Engineer: This site on a helix-turn-helix domain-containing protein from Enterobacterales is a long, mostly hydrophobic surface dotted with polar groups. A binder has to cover the greasy parts without stranding those groups away from water.

The target sequence is: MNTIVCRAMVFTWWIIVVMENLNKTVAFIIKKYRHEASFSQEELSDLANIHRTYLSQIERGLKCPTLHVLNDLSKALRIPLSVIIREMELYELQNK

The starting minibinder, of 85 residues, is: PSKKEKEATKKELRKAKKAFHFQVKKFFLGEEVDEDAEVEEEEYEELGKDLDKYEKKSSFVGYIARLYKFIVKETNKLIKEVEAA

Predicted structure:
């Protein structure tokens, strides 16, 4: 028998997990395409006009980039943003 | 559950909702956030409306928009259920 307090605690924990998984999804896909393009973090961050430390935090799943930053990263990688977003969707479906 | 348990549970639900709100707001709008700031219920509705243009997409962005609306709605439902317990 589940109590309402127990259900609420599980849901609270689930929200935290959701937030972490979104960060990990973005991290994985950006790192994948950076490696496929043979860019260092310094090279990609320079091309995308962001700080290298910010890119490192994104790739470590510590920060979630904005859509604007994702767009800049896609341009630097020469991959359409729609392709990158679809790859993130597919990654979420696999890890679910 | 005791009155103290109810209040602690509602507080944790609100805290998680607020944290998710700021993460989603940063993702879509790129705004600096004060994580200690209070978020009024109208602000949750406003962001939800801003996300309407993404909600129907069959993409990661659309998924995040749908997830945001679900979490806000479900959290509010649970807070009411905890209060009524």
């Amino acid at each position: 028998m589940n109590t309402i307090v127990c259900r609420a605690m599980v849901f609270t924990w689930w929200i935290i997990v959701v937030m972490e998984n979104l960060n990990k999804t973005v991290a994985f896909i950006i790192k994948k395409y950076r490696h496929e393009a043979s860019f260092s973090q310094e090279e990609l961050s320079d091309l995308a006009n962001i700080h290298r430390t910010y890119l490192s935090q994104i790739e470590r799943g510590l920060k979630c980039p904005t859509l604007h930053v994702l767009n800049d990263l896609s341009k630097a990688l020469r991959i359409p943003l729609s392709v990158i977003i679809r790859e993130m969707e597919l990654y979420e479906l696999q890890n679910k | 559950p005791s009155k103290k348990e109810k209040e602690a549970t509602k507080k944790e639900l609100r805290k998680a909702k607020k944290a998710f709100h700021f993460q989603v707001k940063k993702f879509f709008l790129g705004e600096e956030v004060d994580e200690d700031a209070e978020v009024e219920e109208e602000e949750y509705e406003e962001l939800g409306k801003d996300l309407d243009k993404y909600e129907k997409k069959s993409s990661f962005v659309g998924y995040i928009a749908r997830l945001y609306k679900f979490i806000v709605k479900e959290t509010n439902k649970l807070i009411k259920e905890v209060e009524a317990a």

How do they meet?

Analyst: All structures and outcomes here are computed predictions, not experimental measurements. The binder's first and third helices lie along a target helix bearing Phe11, Trp14, Ile15 and Met19. Binder Phe27 and Phe60 reach toward target Leu67 and Ile85, respectively.

Engineer: What do E12A, L13F and T75I do in the first trial?

Analyst: They come out far behind the start in the prediction. Binder Leu13 originally rests on target Ala8, while binder Glu12 and Thr75 only graze the same helix. Phenylalanine may be too bulky there, but the variant cannot be placed reliably, so the cause stays open.

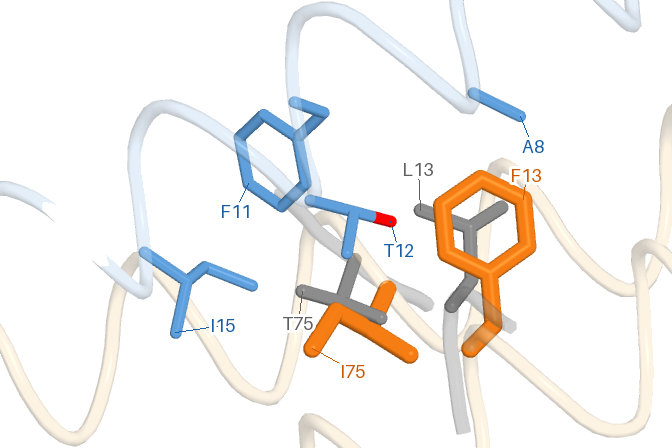
L13F and T75I near target Ala8, Phe11, Thr12 and Ile15, with old side chains gray, new ones orange and target residues blue. The close-ups each come from a single predicted structure, whose polar contacts are dashed; the text goes by what most predictions agree on, which may be fewer bonds.

Engineer: And E12A with K26Y and V61L?

Analyst: These are predicted to improve binding, and all enter the current lead. Each position starts with only marginal contact. Now binder Ala12 meets target Met9, binder Tyr26 hydrogen-bonds to target Tyr54 and lies against Thr66, and binder Leu61 reaches target Leu67 and Ile85. Fuller packing plausibly helps, though no single change can take the credit.

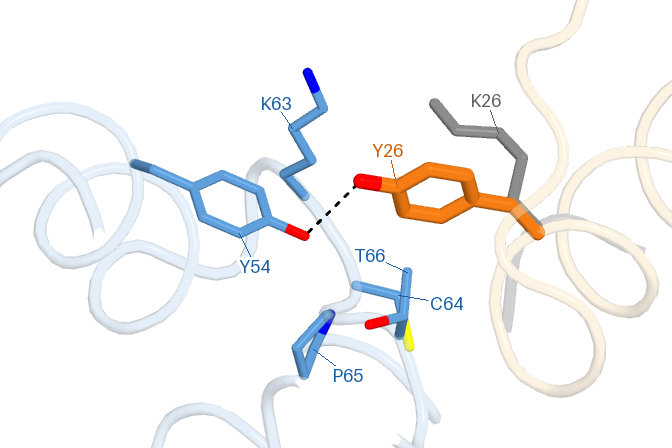
K26Y beside target Tyr54 and the loop from Lys63 to Thr66.

Engineer: How about F28W, G30S and F60H?

Analyst: That set is inferior to the current lead by the score. Binder Phe60 spans target Leu22, Thr25, Met88, Glu89 and Glu92, whereas histidine packs against just Ile85. Binder Trp28 gains target Met88 and binder Ser30 stays peripheral, but hydrogen bonds to target Asn23 and Tyr54 disappear. The smaller, more polar ring at 60 may cover this patch poorly.

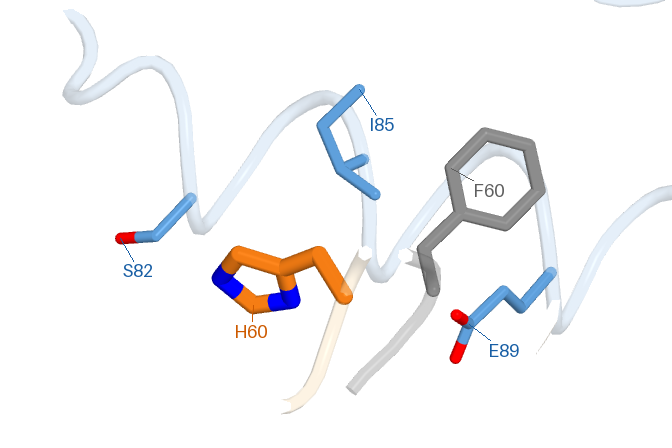
F60H near target Ser82, Ile85 and Glu89, with the old binder laid onto the new pose.

Engineer: What happens with G30L and F60L?

Analyst: They are predicted to weaken binding greatly. Binder Leu30, in a loop, finds no lasting partner. Binder Leu60 contacts target Ile85, Met88 and Glu89 but lacks the ring's reach to Leu22 and Thr25, suggesting that hydrophobicity alone is insufficient.

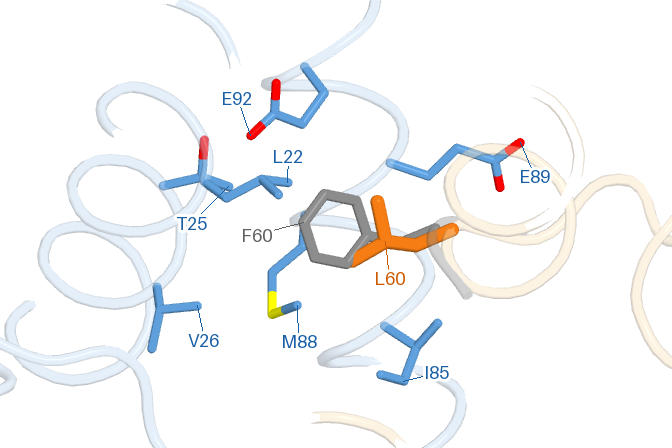
F60L among target Leu22, Thr25, Ile85, Met88 and Glu89.

Engineer: And Q23K, K57M and S58E?

Analyst: This variant comes out ahead in the prediction and becomes the current lead. Binder Lys23 keeps glutamine's packing on target Met19 and its hydrogen bond to Asn23, loses the bond to Met19's backbone, and adds target Leu22. A long aliphatic stem with a polar tip seems to suit this boundary. Binder loop residues 57 and 58 still make little or no contact, though they could act indirectly.

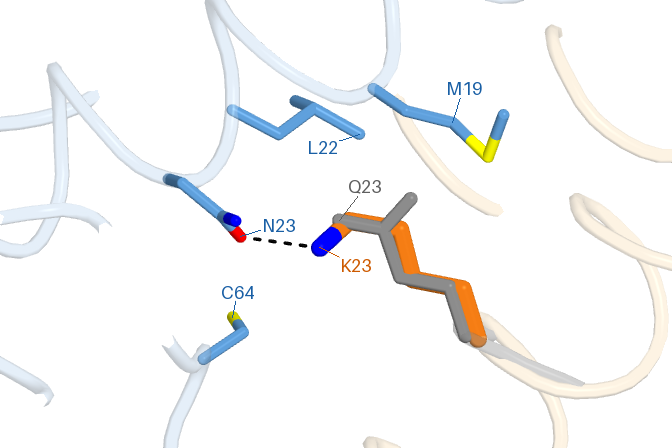
Q23K beside target Met19, Leu22, Asn23 and Cys64.

Engineer: Where do A19W, K23V and L78A land?

Analyst: Far behind in the prediction, with no dependable placement. In the current lead, binder Ala19 and Lys23 sit against target Met19, and binder Leu78 against target Phe11. Tryptophan could crowd the methionine, valine's side chain cannot hydrogen-bond, and alanine offers less cover; any of these might contribute.

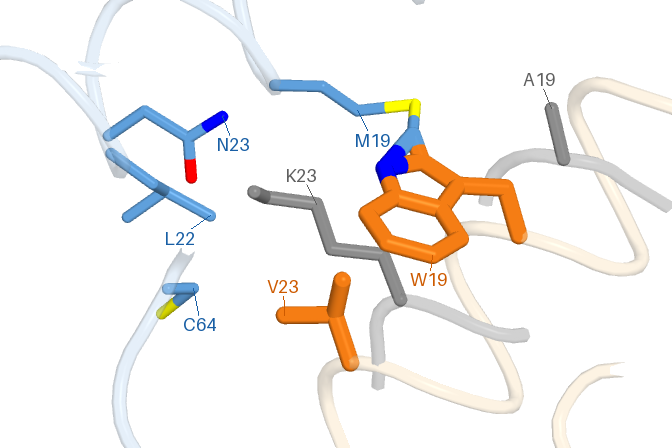
K23V and A19W near target Met19, Leu22 and Asn23.

Engineer: What about F20D, Y26A and F60Y?

Analyst: They are predicted to impair binding severely, and the bound arrangement is uncertain. Binder Phe20 normally covers target Ile15 and Met19, an unlikely home for a carboxylate. Binder Tyr26 loses its ring too, so the added hydroxyl at 60 cannot be judged separately.

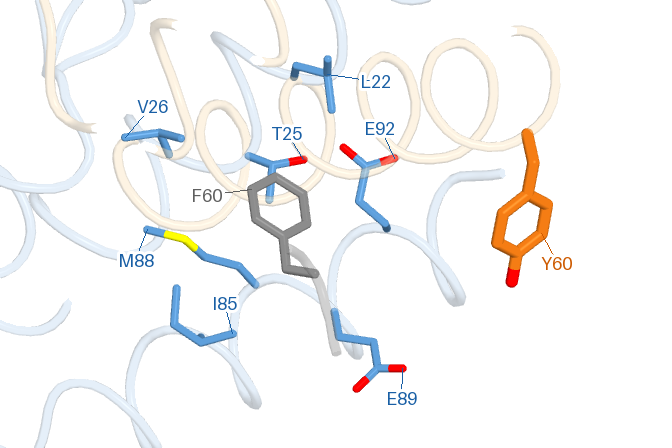
F60Y laid onto the earlier design's pose, near target Leu22, Ile85 and Met88.

Engineer: How do S59R and L67Y fare?

Analyst: The pair is far inferior by the score. Binder Tyr67 meets target Trp14 and Val18 just as leucine does, and binder Arg59 only brushes target Glu89, much like serine. The contacts do not explain the drop.

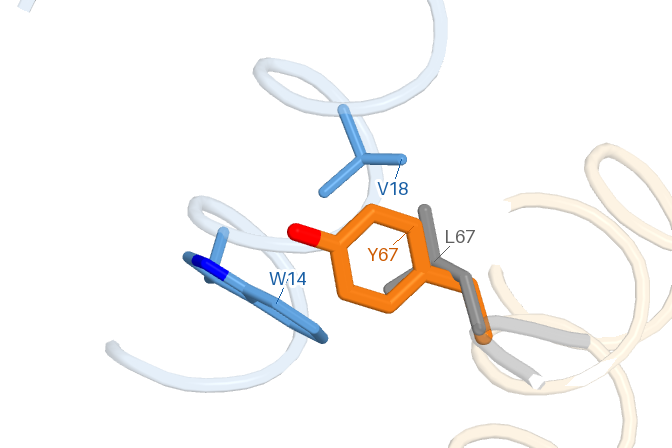
Binder L67Y beside target Trp14 and Val18.

Engineer: Suppose the changes are F27I, L61G and E74W.

Analyst: Predicted binding is about level, and the current lead stays. Binder Ile27 packs less widely but retains the backbone hydrogen bond to target Leu67. Binder Gly61 gives up leucine's packing, while binder Trp74 lies on target Phe11 as glutamate does. Binder Phe60 shifts toward target Leu67 and Leu70, and binder Glu32 forms a salt bridge with target Lys63, which may compensate.

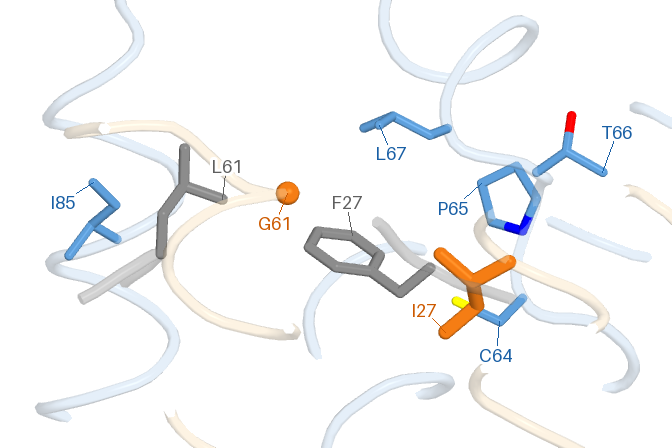
F27I and L61G near target Cys64, Thr66, Leu67 and Ile85.

Engineer: And K23Y with Y26N?

Analyst: They roughly tie with the current lead in the prediction and are not kept. Binder Tyr23 preserves lysine's contacts, including the hydrogen bond to target Asn23, and adds target Cys64. Binder Asn26 loses the bond to target Tyr54. Either that bond is dispensable or the new ring offsets its loss.

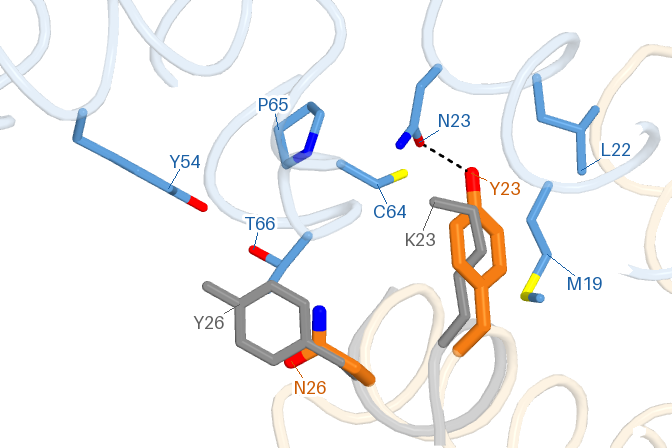
K23Y and Y26N near target Met19, Asn23, Tyr54 and Cys64.

Engineer: What comes of E58G, S59G and L61A?

Analyst: They are predicted to weaken binding sharply. Binder Ala61 loses target Leu67 and merely skims Ile85, and binder Phe60 loses target Thr25 and Glu89. Since glycine at 61 is tolerated in another combination, shortening alone is a doubtful explanation. The glycines at 58 and 59 have little contact to lose, but may loosen the loop that positions Phe60.

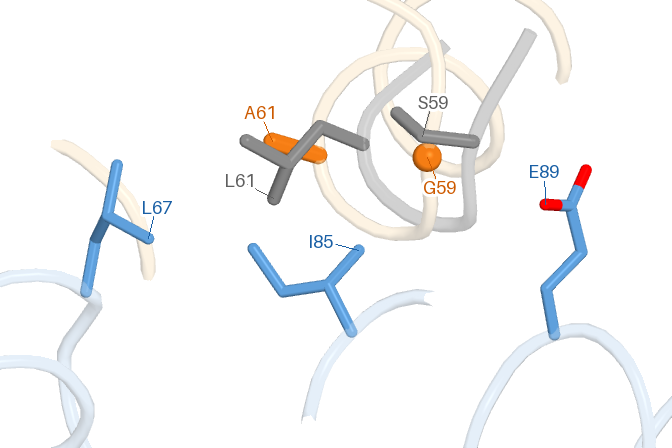
L61A and S59G near target Leu67, Ile85 and Glu89.

Engineer: How does the trial with A19I, G30S and F60H go?

Analyst: It comes out behind in the prediction. Binder Ile19 keeps target Met19, and binder Ser30 settles onto target Thr66. Binder His60, however, retains only target Met88 and Glu92 from phenylalanine's broad footprint. That loss is a plausible cause, although both histidine variants also carry G30S.

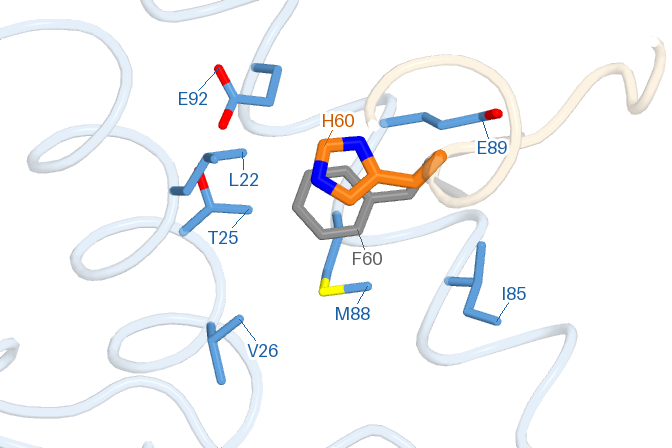
F60H among target Leu22, Ile85, Met88 and Glu92.

Engineer: What of P1H, F27Y and F60V?

Analyst: By the score they are greatly inferior, and no trustworthy pose emerges. All replace contacting residues: binder Pro1 at target Asn2 and Val5, binder Phe27 around target Thr66, and binder Phe60 between target Leu22 and Met88. Valine probably cannot span that gap, but its effect is not isolated.

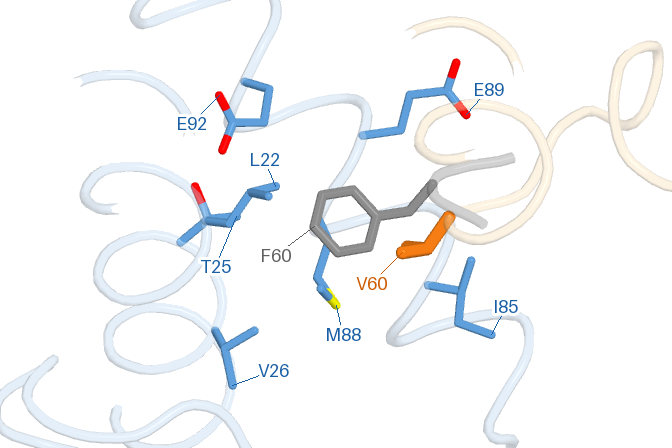
F60V among target Leu22, Val26, Ile85 and Met88.

Engineer: And L13I, L61V and L78W?

Analyst: They are predicted to impair binding substantially. Binder Ile13 pulls back from target Ala8 and Thr12, and binder Val61 loses target Leu67. Binder Trp78 extends beyond target Phe11 onto Arg7 and Ala8, yet the salt bridge from binder Glu81 to target Arg7 vanishes. The large ring may displace neighbours, and beta-branched residues generally suit helices less than leucine.

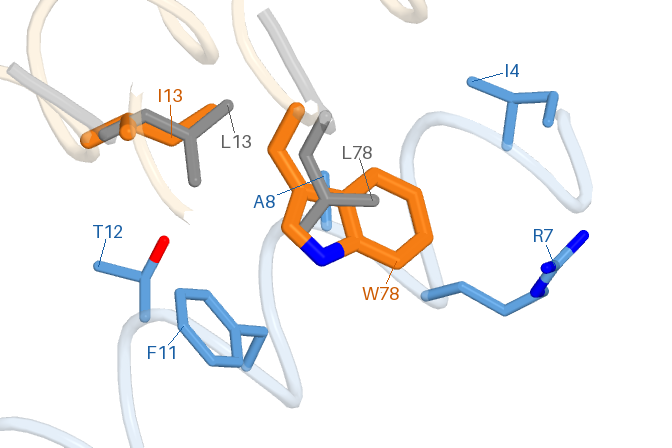
L78W and L13I near target Arg7, Ala8, Phe11 and Thr12.

Engineer: What do F27N and F60I give?

Analyst: A design far behind in the prediction. Binder Asn27 keeps only target Cys64, losing the backbone bond to target Leu67, and binder Ile60 hardly reaches target Ile85 and Met88. Binder Tyr26 and Leu61 lose contacts too, suggesting that this whole end loosens.

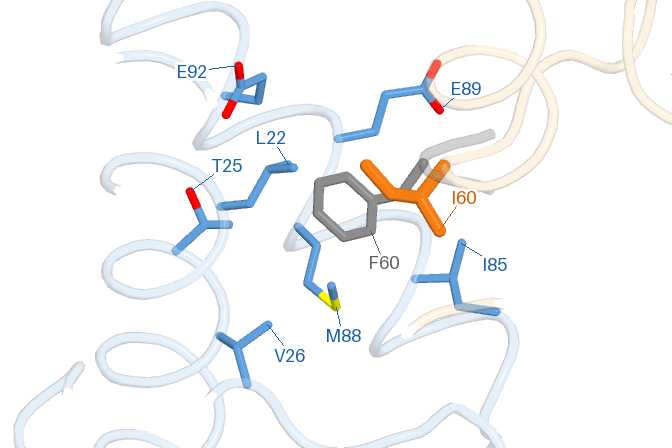
F60I among target Leu22, Ile85, Met88 and Glu89.

Engineer: And L29D with K73R?

Analyst: They are predicted to strengthen binding, and both join the current lead. Neither position touches the target consistently, before or after. Elsewhere, binder Phe20, Phe27 and Ser59 gain target Leu22, Leu70 and Ile85, respectively, while binder Phe27 and Phe60 shed other contacts. An indirect effect on the binder's shape is possible, but the contacts give no clear reason.

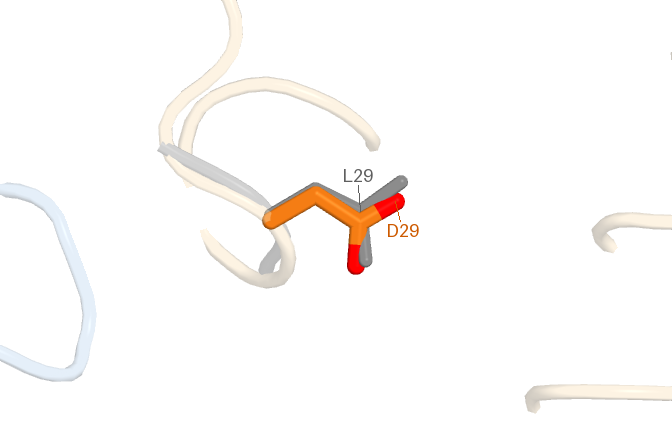
L29D on the binder, with no target residue close enough to draw.

Engineer: How do Y26A, L67V and L78G compare?

Analyst: They come out far behind the current lead in the prediction, and the variant has no reliable position on the target. Before the changes, binder Tyr26 hydrogen-bonds to target Tyr54 and rests on Thr66, while binder Leu67 and Leu78 cover target Val18 and Phe11, respectively. All three replacements are smaller, and glycine may also destabilize the binder's third helix, but their effects cannot be separated.

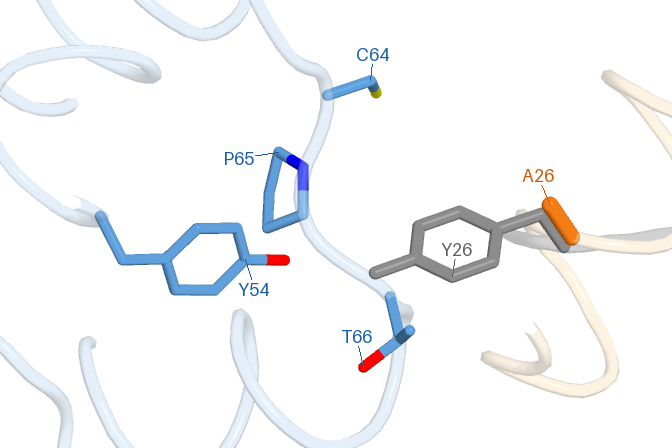
Y26A laid onto the earlier design's pose, near target Tyr54, Cys64, Pro65 and Thr66.

Engineer: Which design is best overall?

Analyst: The one carrying E12A, Q23K, K26Y, L29D, K57M, S58E, V61L and K73R. It comes out far ahead of the start in the prediction, with a confidently modelled interface.

Its sequence is: PSKKEKEATKKALRKAKKAFHFKVKYFFDGEEVDEDAEVEEEEYEELGKDLDKYEKMESFLGYIARLYKFIVRETNKLIKEVEAA

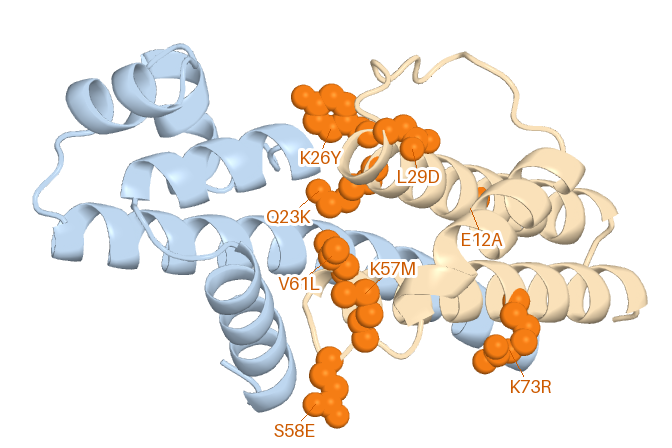
The final complex, with the target pale blue, the binder pale orange and side chains that differ from the start as orange spheres.

Engineer: What does this target want from a binder?

Analyst: Since changes come in groups, the lessons for each position are inferences. The predictions favor continuous hydrophobic cover from target Ala8 to Leu22, supplied by binder Leu13, Phe20, Leu67, Phe70, Ile71 and Leu78, with small alanines at 12, 16 and 19. They favor phenylalanine at binder 60, where every variant with a replacement falls behind, and a hydrophobic residue at 27 that preserves the backbone bond to target Leu67.

At the margins, they favor a long side chain at binder 23 that both packs and hydrogen-bonds to target Asn23. Binder Tyr26 and Leu61 fit well but are replaceable in some combinations, and binder Glu81 and Arg66 pair with target Arg7 and Glu89. The predictions argue against charge at binder 20, swapping the leucines at 13, 67 and 78, and glycines in the loop before Phe60.